# Fitting a minibinder to a haloacid dehalogenase

This site on a haloacid dehalogenase from Prolixibacteraceae poses a mixed chemical problem. A strand offers backbone hydrogen bonds, nearby helices carry aromatic side chains, and charged groups lie among them. An 88-residue minibinder has to cover nonpolar surface while leaving polar groups with a partner or with access to water. All structures and binding outcomes here come from computational prediction, and none is measured.

Target sequence: MKKYEQLFFDLDHTLWDFETNSRLAMLETVAELKLTDLIADFDTFFDYYEAINTKLWEAYRNQEIRKPELVRKRFEETLRHFDIDGVDPLAMNELYLKLMPLQTQLYPDVIETLDYLKQKRYPMHIITNGFTEVQHRKIESSGLRPYFDRIFISEEIQAPKPDKRIFQHALKCCNSKKSKSIMIGDSWDSDILGAKGMGISQVFVLKNNNIQATPPKKEWGKFKKYYFEKINPASTTYFIEKIALLTKLF

Starting binder: EEFVMIKEKEDGSTIIIVVDIEEDDDGVVLVNIEFKNEDGEIIKEYDFKLEEVEDVFDEITPDFDIVVRELFKALAEVLKEYLFYRRR

Backbone model:
């Protein structure tokens, strides 16, 4: 008898190599907009963009801003910081979102691991924070689609993780009991605490190359607050340092 | 409450670390840590009160890499803050 019957996966940073793919997409965006010569150090430019994007996604997840502000500000603030004029931030965002989901890199061992789980007949689904068309295209272009039955996207449901509504919707659509469900993801706040607050067991994926960057200490403070508000359902939290170790759980 | 870490050692073998945390009727938080091999055999086990966690962490971590040490230190810090918050 399987302990867990339904597996729910995060997409970005868990399966789809967001770090590599987003960098490649930004390189193409900058090149198409002819900004290459205006950017002295692309790595510095990209790191600044990613910091802003992370901050704005946190605000969006907490319902402090809406999509139009997020997609505009991430490019507007980056361009302003590097004194780049003459570029419409919304046009840049539109080009970036066209190029980004065409990137195909997955983290090591993802396909082999999903093959294993599929052979064991585990139903697998995705719960992802992101934009509807963008997330579907990532899944299709990277070859992930055949492994997943249902895809739950925060924009479609109007509830980003860790909002319980996206987890409730996923459980309902899959006719799954929370005690037989498990959430696999790399974000402590959105994936792990979100699922834990629902009584869903969790697998926290610690990326190997960032072992000293296992949940940053600043995020553990958020764990304390969220934990007090969500600690009642029995669940198990699993920690694995790479996705391939799922074959030791299932 | 149960936490399970699955770690692959440098020699390719797998270590399973099971952390069970319970609170007794007096509000004392008791922590049990079991280190198991792939066959489920307990290699090492620790039982302690959460208030003693820093002393036990020093005994545990010399045998494991930095990831295990930092993860348990962070988890213990969060649990200590949880207990402090409950007392208010």
């Amino acid at each position: 008898m399987k302990k867990y019957e339904q597996l729910f996966f995060d997409l970005d940073h868990t399966l789809w190599d967001f770090e590599t793919n987003s960098r490649l997409a930004m390189l193409e965006t900058v090149a198409e907009l002819k900004l290459t010569d205006l950017i002295a150090d692309f790595d510095t430019f990209f790191d600044y963009y990613e910091a802003i994007n992370t901050k704005l996604w946190e605000a969006y997840r907490n319902q402090e801003i809406r999509k139009p502000e997020l997609v505009r500000k991430r490019f507007e603030e980056t361009l302003r910081h590097f004194d780049i004029d003459g570029v419409d931030p919304l046009a840049m965002n539109e080009l970036y979102l066209k190029l980004m989901p065409l990137q195909t890199q997955l983290y090591p061992d993802v396909i082999e691991t999903l093959d294993y789980l599929k052979q064991k007949r585990y139903p697998m689904h995705i719960i992802t924070n992101g934009f509807t068309e963008v997330q579907h295209r990532k899944i299709e272009s990277s070859g992930l689609r055949p492994y997943f039955d249902r895809i739950f996207i925060s924009e479609e449901i109007q509830a980003p993780k860790p909002d319980k509504r996206i987890f409730q919707h996923a459980l309902k659509c899959c006719n799954s009991k929370k005690s037989k469900s498990i959430m696999i993801g790399d974000s402590w706040d959105s994936d792990i605490l979100g699922a834990k607050g629902m009584g869903i067991s969790q697998v926290f994926v610690l990326k190997n190359n960032n072992i000293q960057a296992t949940p940053p200490k600043k995020e553990w403070g958020k764990f304390k607050k969220y934990y007090f508000e969500k600690i009642n359902p029995a669940s198990t939290t699993y920690f694995i340092e790479k996705i391939a170790l799922l074959t030791k759980l299932f | 409450e149960e936490f399970v870490m699955i770690k692959e050692k440098e020699d390719g073998s797998t270590i399973i670390i099971v952390v069970d945390i319970e609170e007794d009727d007096d509000g004392v938080v008791l922590v049990n840590i079991e280190f198991k091999n792939e066959d489920g055999e307990i290699i090492k086990e620790y039982d302690f009160k959460l208030e003693e966690v820093e002393d036990v962490f020093d005994e545990i971590t010399p045998d494991f890499d930095i990831v295990v040490r930092e993860l348990f230190k962070a988890l213990a810090e969060v649990l200590k803050e949880y207990l402090f918050y409950r007392r208010r």

Each mutant is made from, and compared with, the working design, meaning the best binder so far.

## Mutant 1

Changing Phe3 to Ile and Glu8 to Leu in the binder's first strand produces looser predicted binding than the starting design shows.

Phe3 lies against target Thr237 and Phe239, whereas the smaller Ile reaches only Phe239. Leu8 still touches target Lys242 but cannot form the salt bridge that Glu8 makes. Either loss could be responsible, and neither substitution is kept.

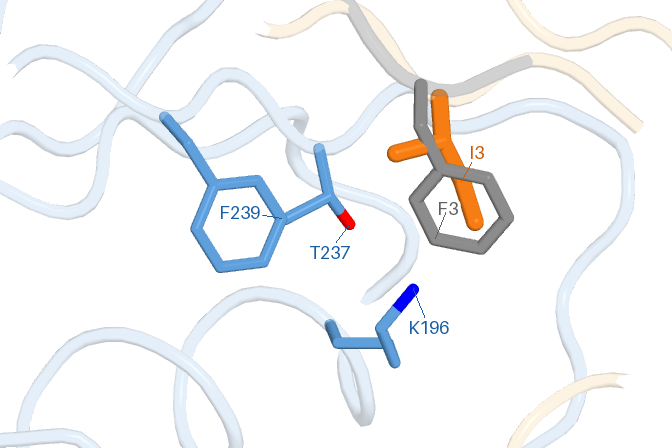
Phe3 to Ile beside target Lys196, Thr237 and Phe239, with the old side chain gray, the new one orange and target residues blue. Throughout, dashed lines are the polar contacts of just the one model drawn; only those that persist from model to model count as bonds in the text.

## Mutant 2

If we introduce Thr14 to Ile in the second strand and Leu71 to Tyr in the second helix, we see tighter predicted binding.

Leu71 contacts only target Trp220, while Tyr71 nestles among Trp188, Trp220, Phe223 and Phe239, an aromatic setting well suited to a broad ring. Ile14 rests against target Lys248, which Thr14 only grazes. The binder also shifts, bringing its Val67 onto target Leu206 and its Asp65 against the like-charged Glu241. Tyr71 looks the likelier contributor, though this pair cannot separate the effects. Both substitutions enter the working design.

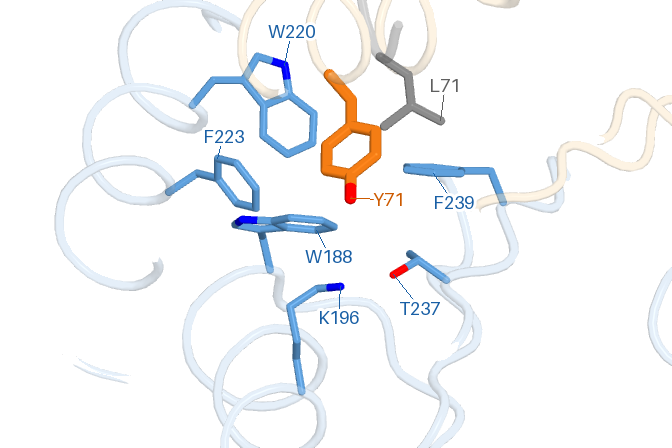
Leu71 to Tyr near target Trp188, Trp220, Phe223 and Phe239, with the old binder overlaid on the new pose.

## Mutant 3

The computed outcome of Glu70 to Ala and Leu79 to Ala, both in the second helix, is a loss of binding.

Glu70 leans on target Trp220, whereas Ala70 merely brushes Thr214. Position 79 has no stable target contact before or after. The binder moves, and its Asp65, Val67 and Val68 lose their packing against the target, so trimming these side chains may alter how the helix sits. The mutant is dropped.

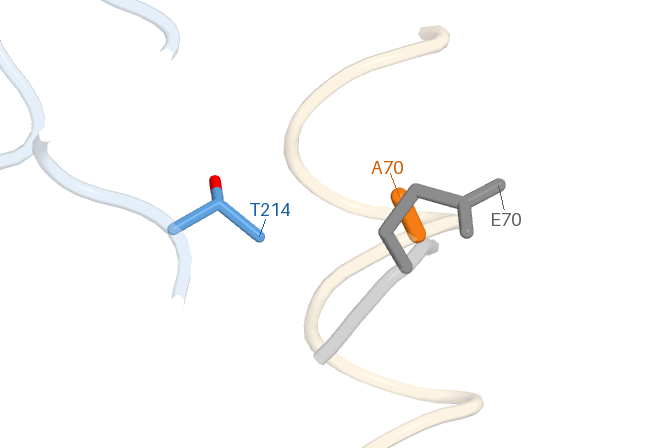
Glu70 to Ala near target Thr214, with the old binder overlaid on the new pose.

## Mutant 4

Val67 to Ala and Phe84 to Glu in the second helix, compared with the working design, produce tighter modelled binding.

Val67 touches target Leu206, Ile211 and Trp220. Ala67 keeps Leu206 and exchanges the others for Thr214. Position 84 makes no lasting target contact with either side chain. A methyl group may let the helix settle more comfortably, and Glu may suit a position facing water, but the contacts do not clearly explain the gain. Both substitutions are carried forward.

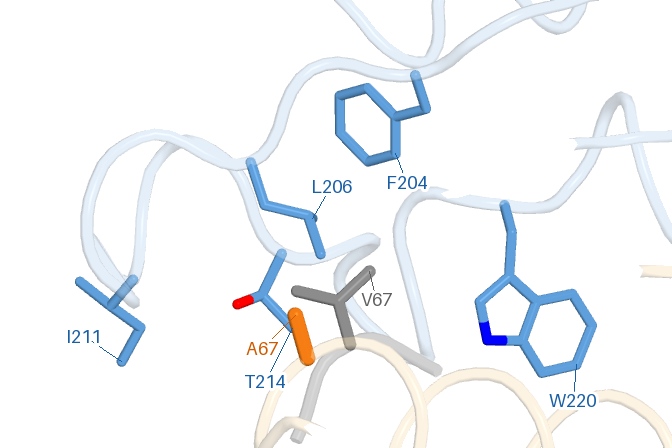
Val67 to Ala among target Phe204, Leu206, Ile211, Thr214 and Trp220.

## Mutant 5

If we introduce Val4 to Ile in the first strand and Ala74 to Ile in the second helix, we see much looser predicted binding.

Ile4 preserves the backbone hydrogen bonds to target Thr237 and Phe239 and the contact with Tyr238, and adds Thr236. Ile74 reaches target Thr214 as well as Trp220, but binder Tyr71 loses target Phe223. Extra bulk at position 74 may wedge the helix out of place. The working design stands.

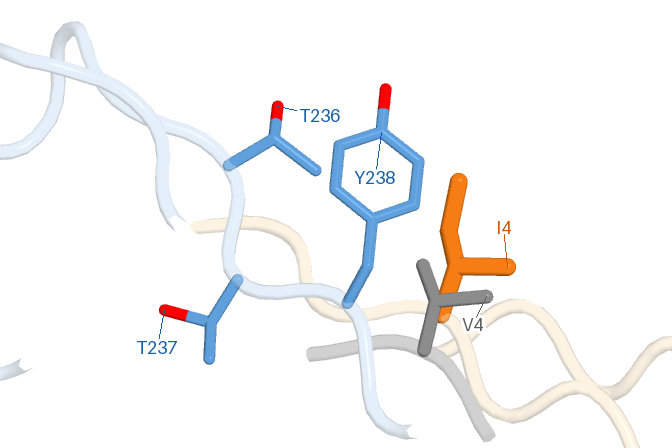
Val4 to Ile alongside target Thr236, Thr237 and Tyr238.

## Mutant 6

The predicted outcome of Val4 to Ile and Met5 to Leu, neighbors in the first strand, is no real change in binding.

Ile4 again keeps the strand pairing and adds target Thr236. Leu5 lies against target Phe239, which Met5 hardly reaches. These conservative substitutions appear tolerated, which points toward Ile74 as the problem in mutant 5. Neither is adopted.

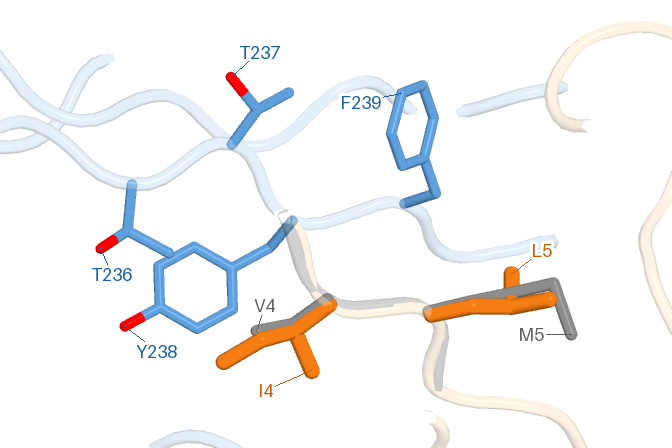
Val4 to Ile and Met5 to Leu along target Thr236, Thr237, Tyr238 and Phe239.

## Mutant 7

Val78 to Gln and Tyr82 to Leu in the second helix produce far looser computed binding than the working design.

Val78 fits against target Phe223, Lys224 and Tyr227, but the longer, polar Gln contacts Trp220 instead. Tyr82 spans target Tyr227, Phe228 and Ile231, while Leu82 meets Lys224 and Phe228. The binder shifts, and its Val68 leaves target Phe239. This end of the helix seems to lose its nonpolar fit, and the mutant is discarded.

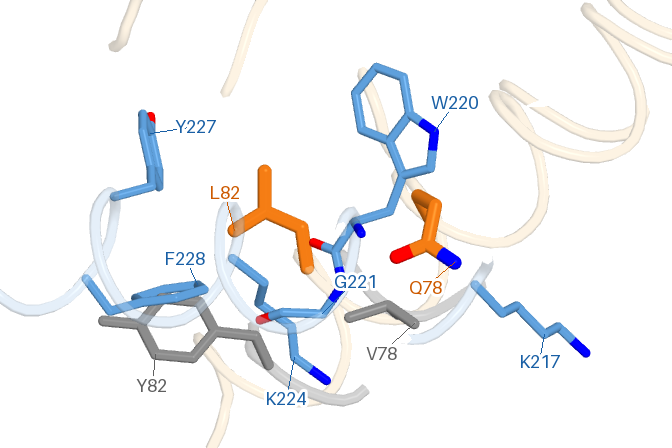
Val78 to Gln and Tyr82 to Leu near target Trp220, Lys224, Tyr227 and Phe228, with the old binder overlaid on the new pose.

## Mutant 8

If we combine Met5 to Leu with Val78 to Gln, we see much looser modelled binding.

Leu5 again meets target Phe239, and Gln78 again abandons the valine's contacts for target Trp220. Binder Asp65, Val68 and Tyr71 lose target Leu206, Phe239 and Phe223, respectively. Since Leu5 is tolerated in mutant 6, Gln78 is the probable cause, its amide being a poor match for this largely aromatic patch. Neither substitution is kept.

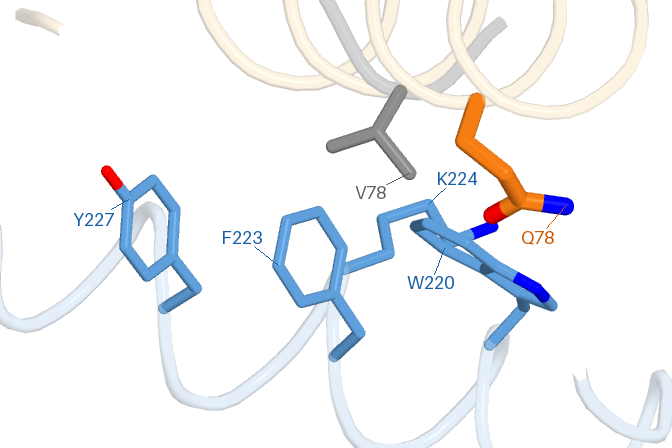
Val78 to Gln among target Trp220, Phe223, Lys224 and Tyr227.

## Mutant 9

The outcome of Val4 to Ile with Tyr82 to Leu is a large loss of predicted binding.

Ile4 behaves as before. Leu82 holds target Tyr227 and Phe228 but misses Ile231, and binder Leu79 loses the contact it makes with Tyr227 in the working design. Given mutant 6, suspicion falls on Leu82, whose branched shape may fit poorly here. The working design is unchanged.

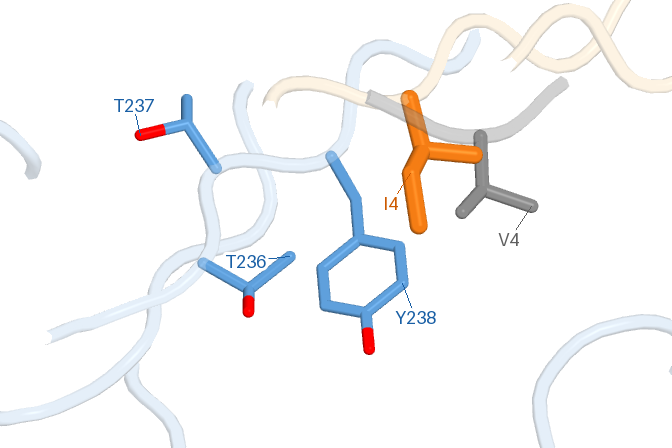
Val4 to Ile next to target Thr236, Thr237 and Tyr238.

## Mutant 10

Val68 to Ile and Glu70 to Gln in the second helix, set against the working design, produce far looser predicted binding.

Although larger, Ile68 fails to keep the valine's contact with target Phe239. Gln70 only skims target Thr214, where Glu70 rests, and binder Asp65 and Leu79 lose target Leu206 and Tyr227. Such scattered losses suggest that even modest changes can unseat this helix. Both substitutions are dropped.

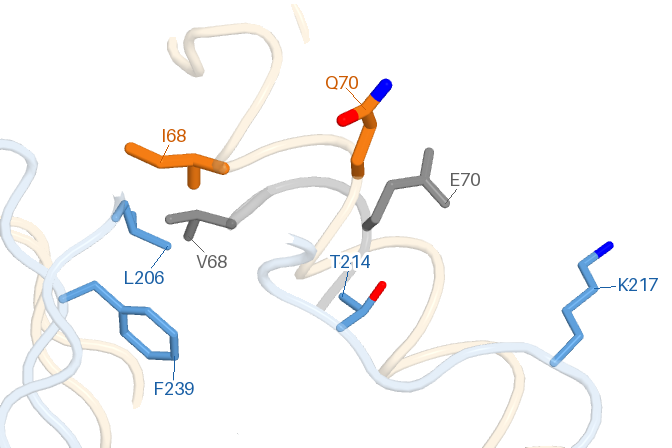
Val68 to Ile and Glu70 to Gln near target Leu206, Thr214, Lys217 and Phe239.

## Mutant 11

If we introduce Asp65 to Glu in a loop and Glu70 to Arg in the second helix, predicted binding holds steady.

Glu65 keeps target Leu206 and Glu241 and adds a hydrogen bond to Asn209, but its negative charge remains close to Glu241. Arg70 scarcely meets target Thr214, and binder Leu79 loses target Tyr227. Gains and losses may cancel. The tolerated charge reversal at position 70 hints that Ile68 matters more in mutant 10. Nothing is carried forward.

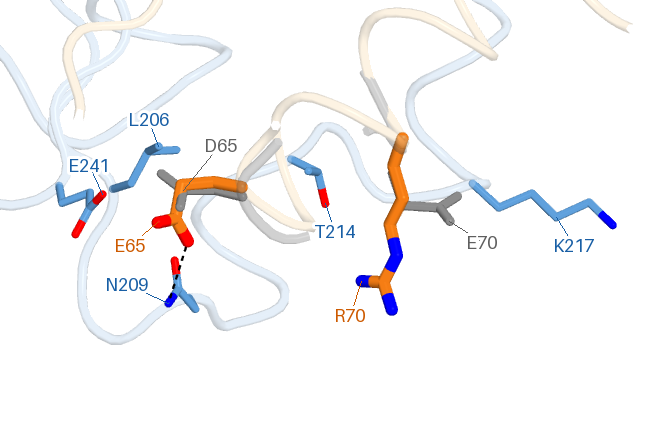
Asp65 to Glu and Glu70 to Arg near target Leu206, Asn209, Thr214, Lys217 and Glu241.

## Mutant 12

The modelled outcome of Val4 to Ile with Leu79 to Ala is a large loss of binding.

Ile4 retains the strand pairing, but Ala79 cannot reach target Tyr227 as Leu does. Binder Glu1 and Glu2 lose hydrogen bonds to target Tyr227 and Thr236, and Asp65 leaves target Leu206, although Glu81 gains packing against target Lys224. Both mutants containing Ala79 fare worse, suggesting that the leucine supports the interface or the binder's own fold. The mutant is set aside.

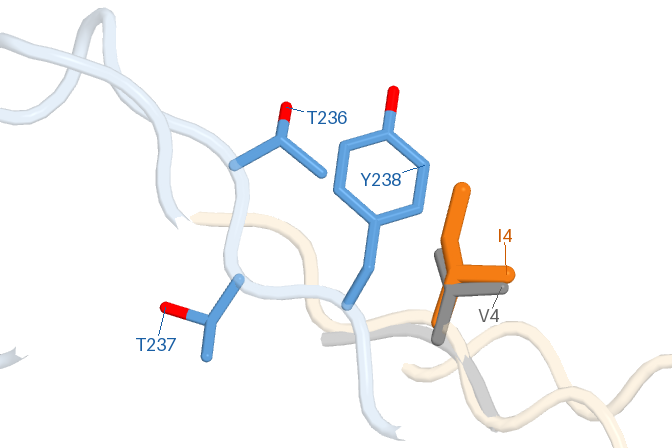
Val4 to Ile with target Thr236, Thr237 and Tyr238.

## Mutant 13

Glu38 to Tyr in a loop and Val68 to Thr in the second helix produce much looser computed binding than the working design.

Tyr38 replaces a salt bridge to target Lys248 with simple packing. Thr68, similar to Val in shape but more polar, loses target Phe239. Binder Asp65 and Tyr71 also lose target Leu206 and Phe223, while Glu81 settles against target Lys224. Either substitution could be costly, and neither is kept.

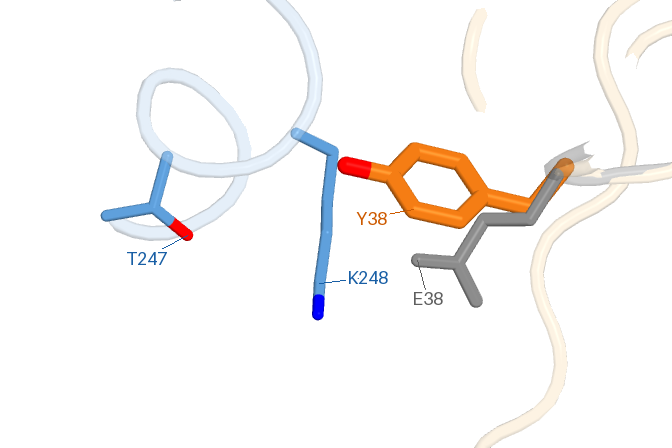
Glu38 to Tyr beside target Thr247 and Lys248.

## Mutant 14

If we introduce Tyr71 to Phe and Val78 to Pro in the second helix, we see looser predicted binding.

In the working design, Tyr71 touches target Trp188, Pro215, Phe223 and Phe239. Phe71 retains only Phe239, Pro78 makes no stable target contact, and the binder shifts. Proline lacks the backbone NH that a helix uses for hydrogen bonding, so distortion may matter as much as the missing tyrosine hydroxyl. The working design stands.

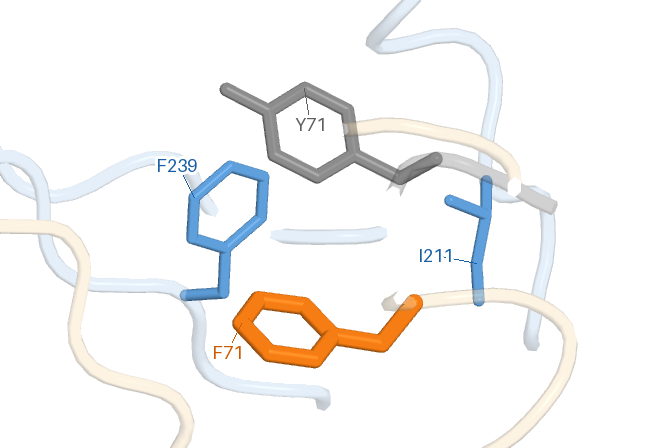
Tyr71 to Phe near target Ile211 and Phe239, with the old binder overlaid on the new pose.

## Mutant 15

The predicted outcome of Phe3 to Lys and Glu8 to Asn in the first strand is a large loss of binding.

This mutant cannot be placed reliably on the target, so its contacts are unknown. It removes the ring that covers target Thr237 and Phe239 and the charge that pairs with Lys242. Like mutant 1, it suggests that at least one of these matters. It is discarded.

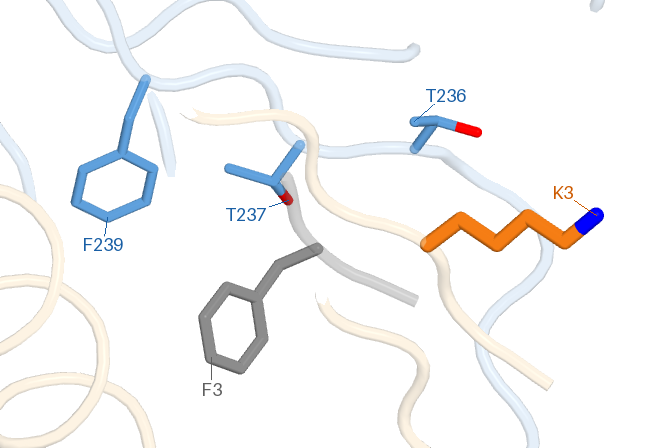
Phe3 to Lys with target Thr236, Thr237 and Phe239.

## Mutant 16

Ile14 back to Thr and Tyr82 to Glu, compared with the working design, produce roughly equivalent predicted binding.

Thr14 only grazes target Lys248, where Ile packs. Glu82 keeps target Phe228 but not Tyr227 or Ile231, and binder Val78 also loses Tyr227. The contacts do not explain why this is tolerated when the Leu82 mutants are not, and loss of the ring alone cannot account for their decline. Neither substitution is adopted.

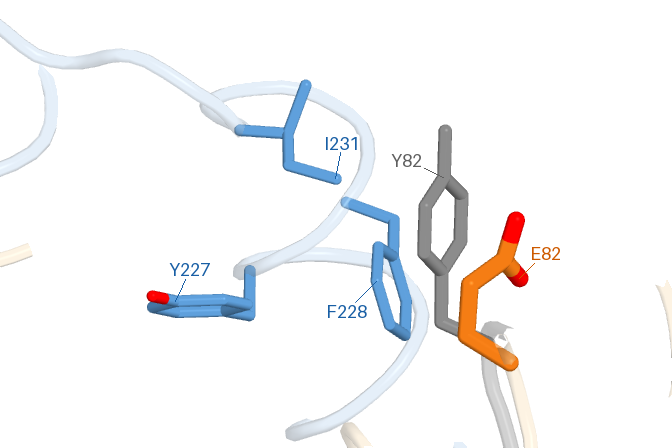
Tyr82 to Glu beside target Tyr227, Phe228 and Ile231.

## What the predictions favor

The best design is mutant 4, which carries Thr14 to Ile, Val67 to Ala, Leu71 to Tyr and Phe84 to Glu. Its predicted binding is far better than that of the starting design.

Final binder: EEFVMIKEKEDGSIIIIVVDIEEDDDGVVLVNIEFKNEDGEIIKEYDFKLEEVEDVFDEITPDFDIAVREYFKALAEVLKEYLEYRRR

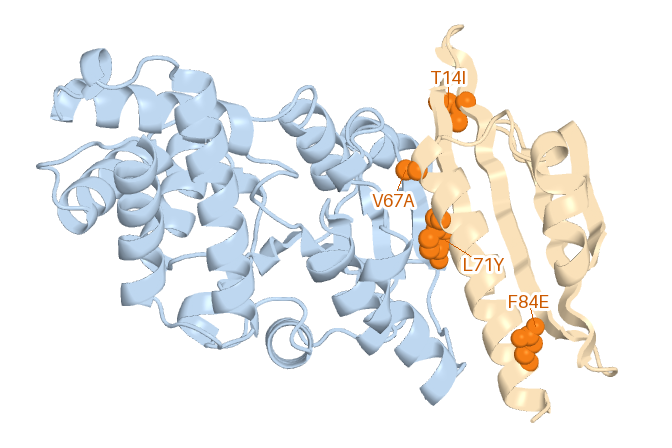
The final complex, with the target pale blue, the binder pale orange and side chains that differ from the start as orange spheres.

The predictions favor a binder strand paired with the backbone of target Thr237 and Phe239 through Val4 and Ile6. Around it, they favor an aromatic ring at binder position 3 and acidic side chains at 8 and 38, facing target Lys242 and Lys248.

On the binder's second helix, they favor Tyr71 in the target's aromatic cluster, small residues at 67 and 74, compact nonpolar valines at 68 and 78, and Leu79 by target Tyr227. Binder positions 4, 5, 14, 65 and 70 appear more permissive, and 82 accepts Tyr or Glu.

Changes to avoid include added bulk or polarity at 68, bulk at 74, Gln or Pro at 78, Ala at 79 and Leu at 82, along with stripping the first strand of its ring and its salt bridge to Lys242. Because every mutant pairs two substitutions, each of these single-position preferences remains an inference.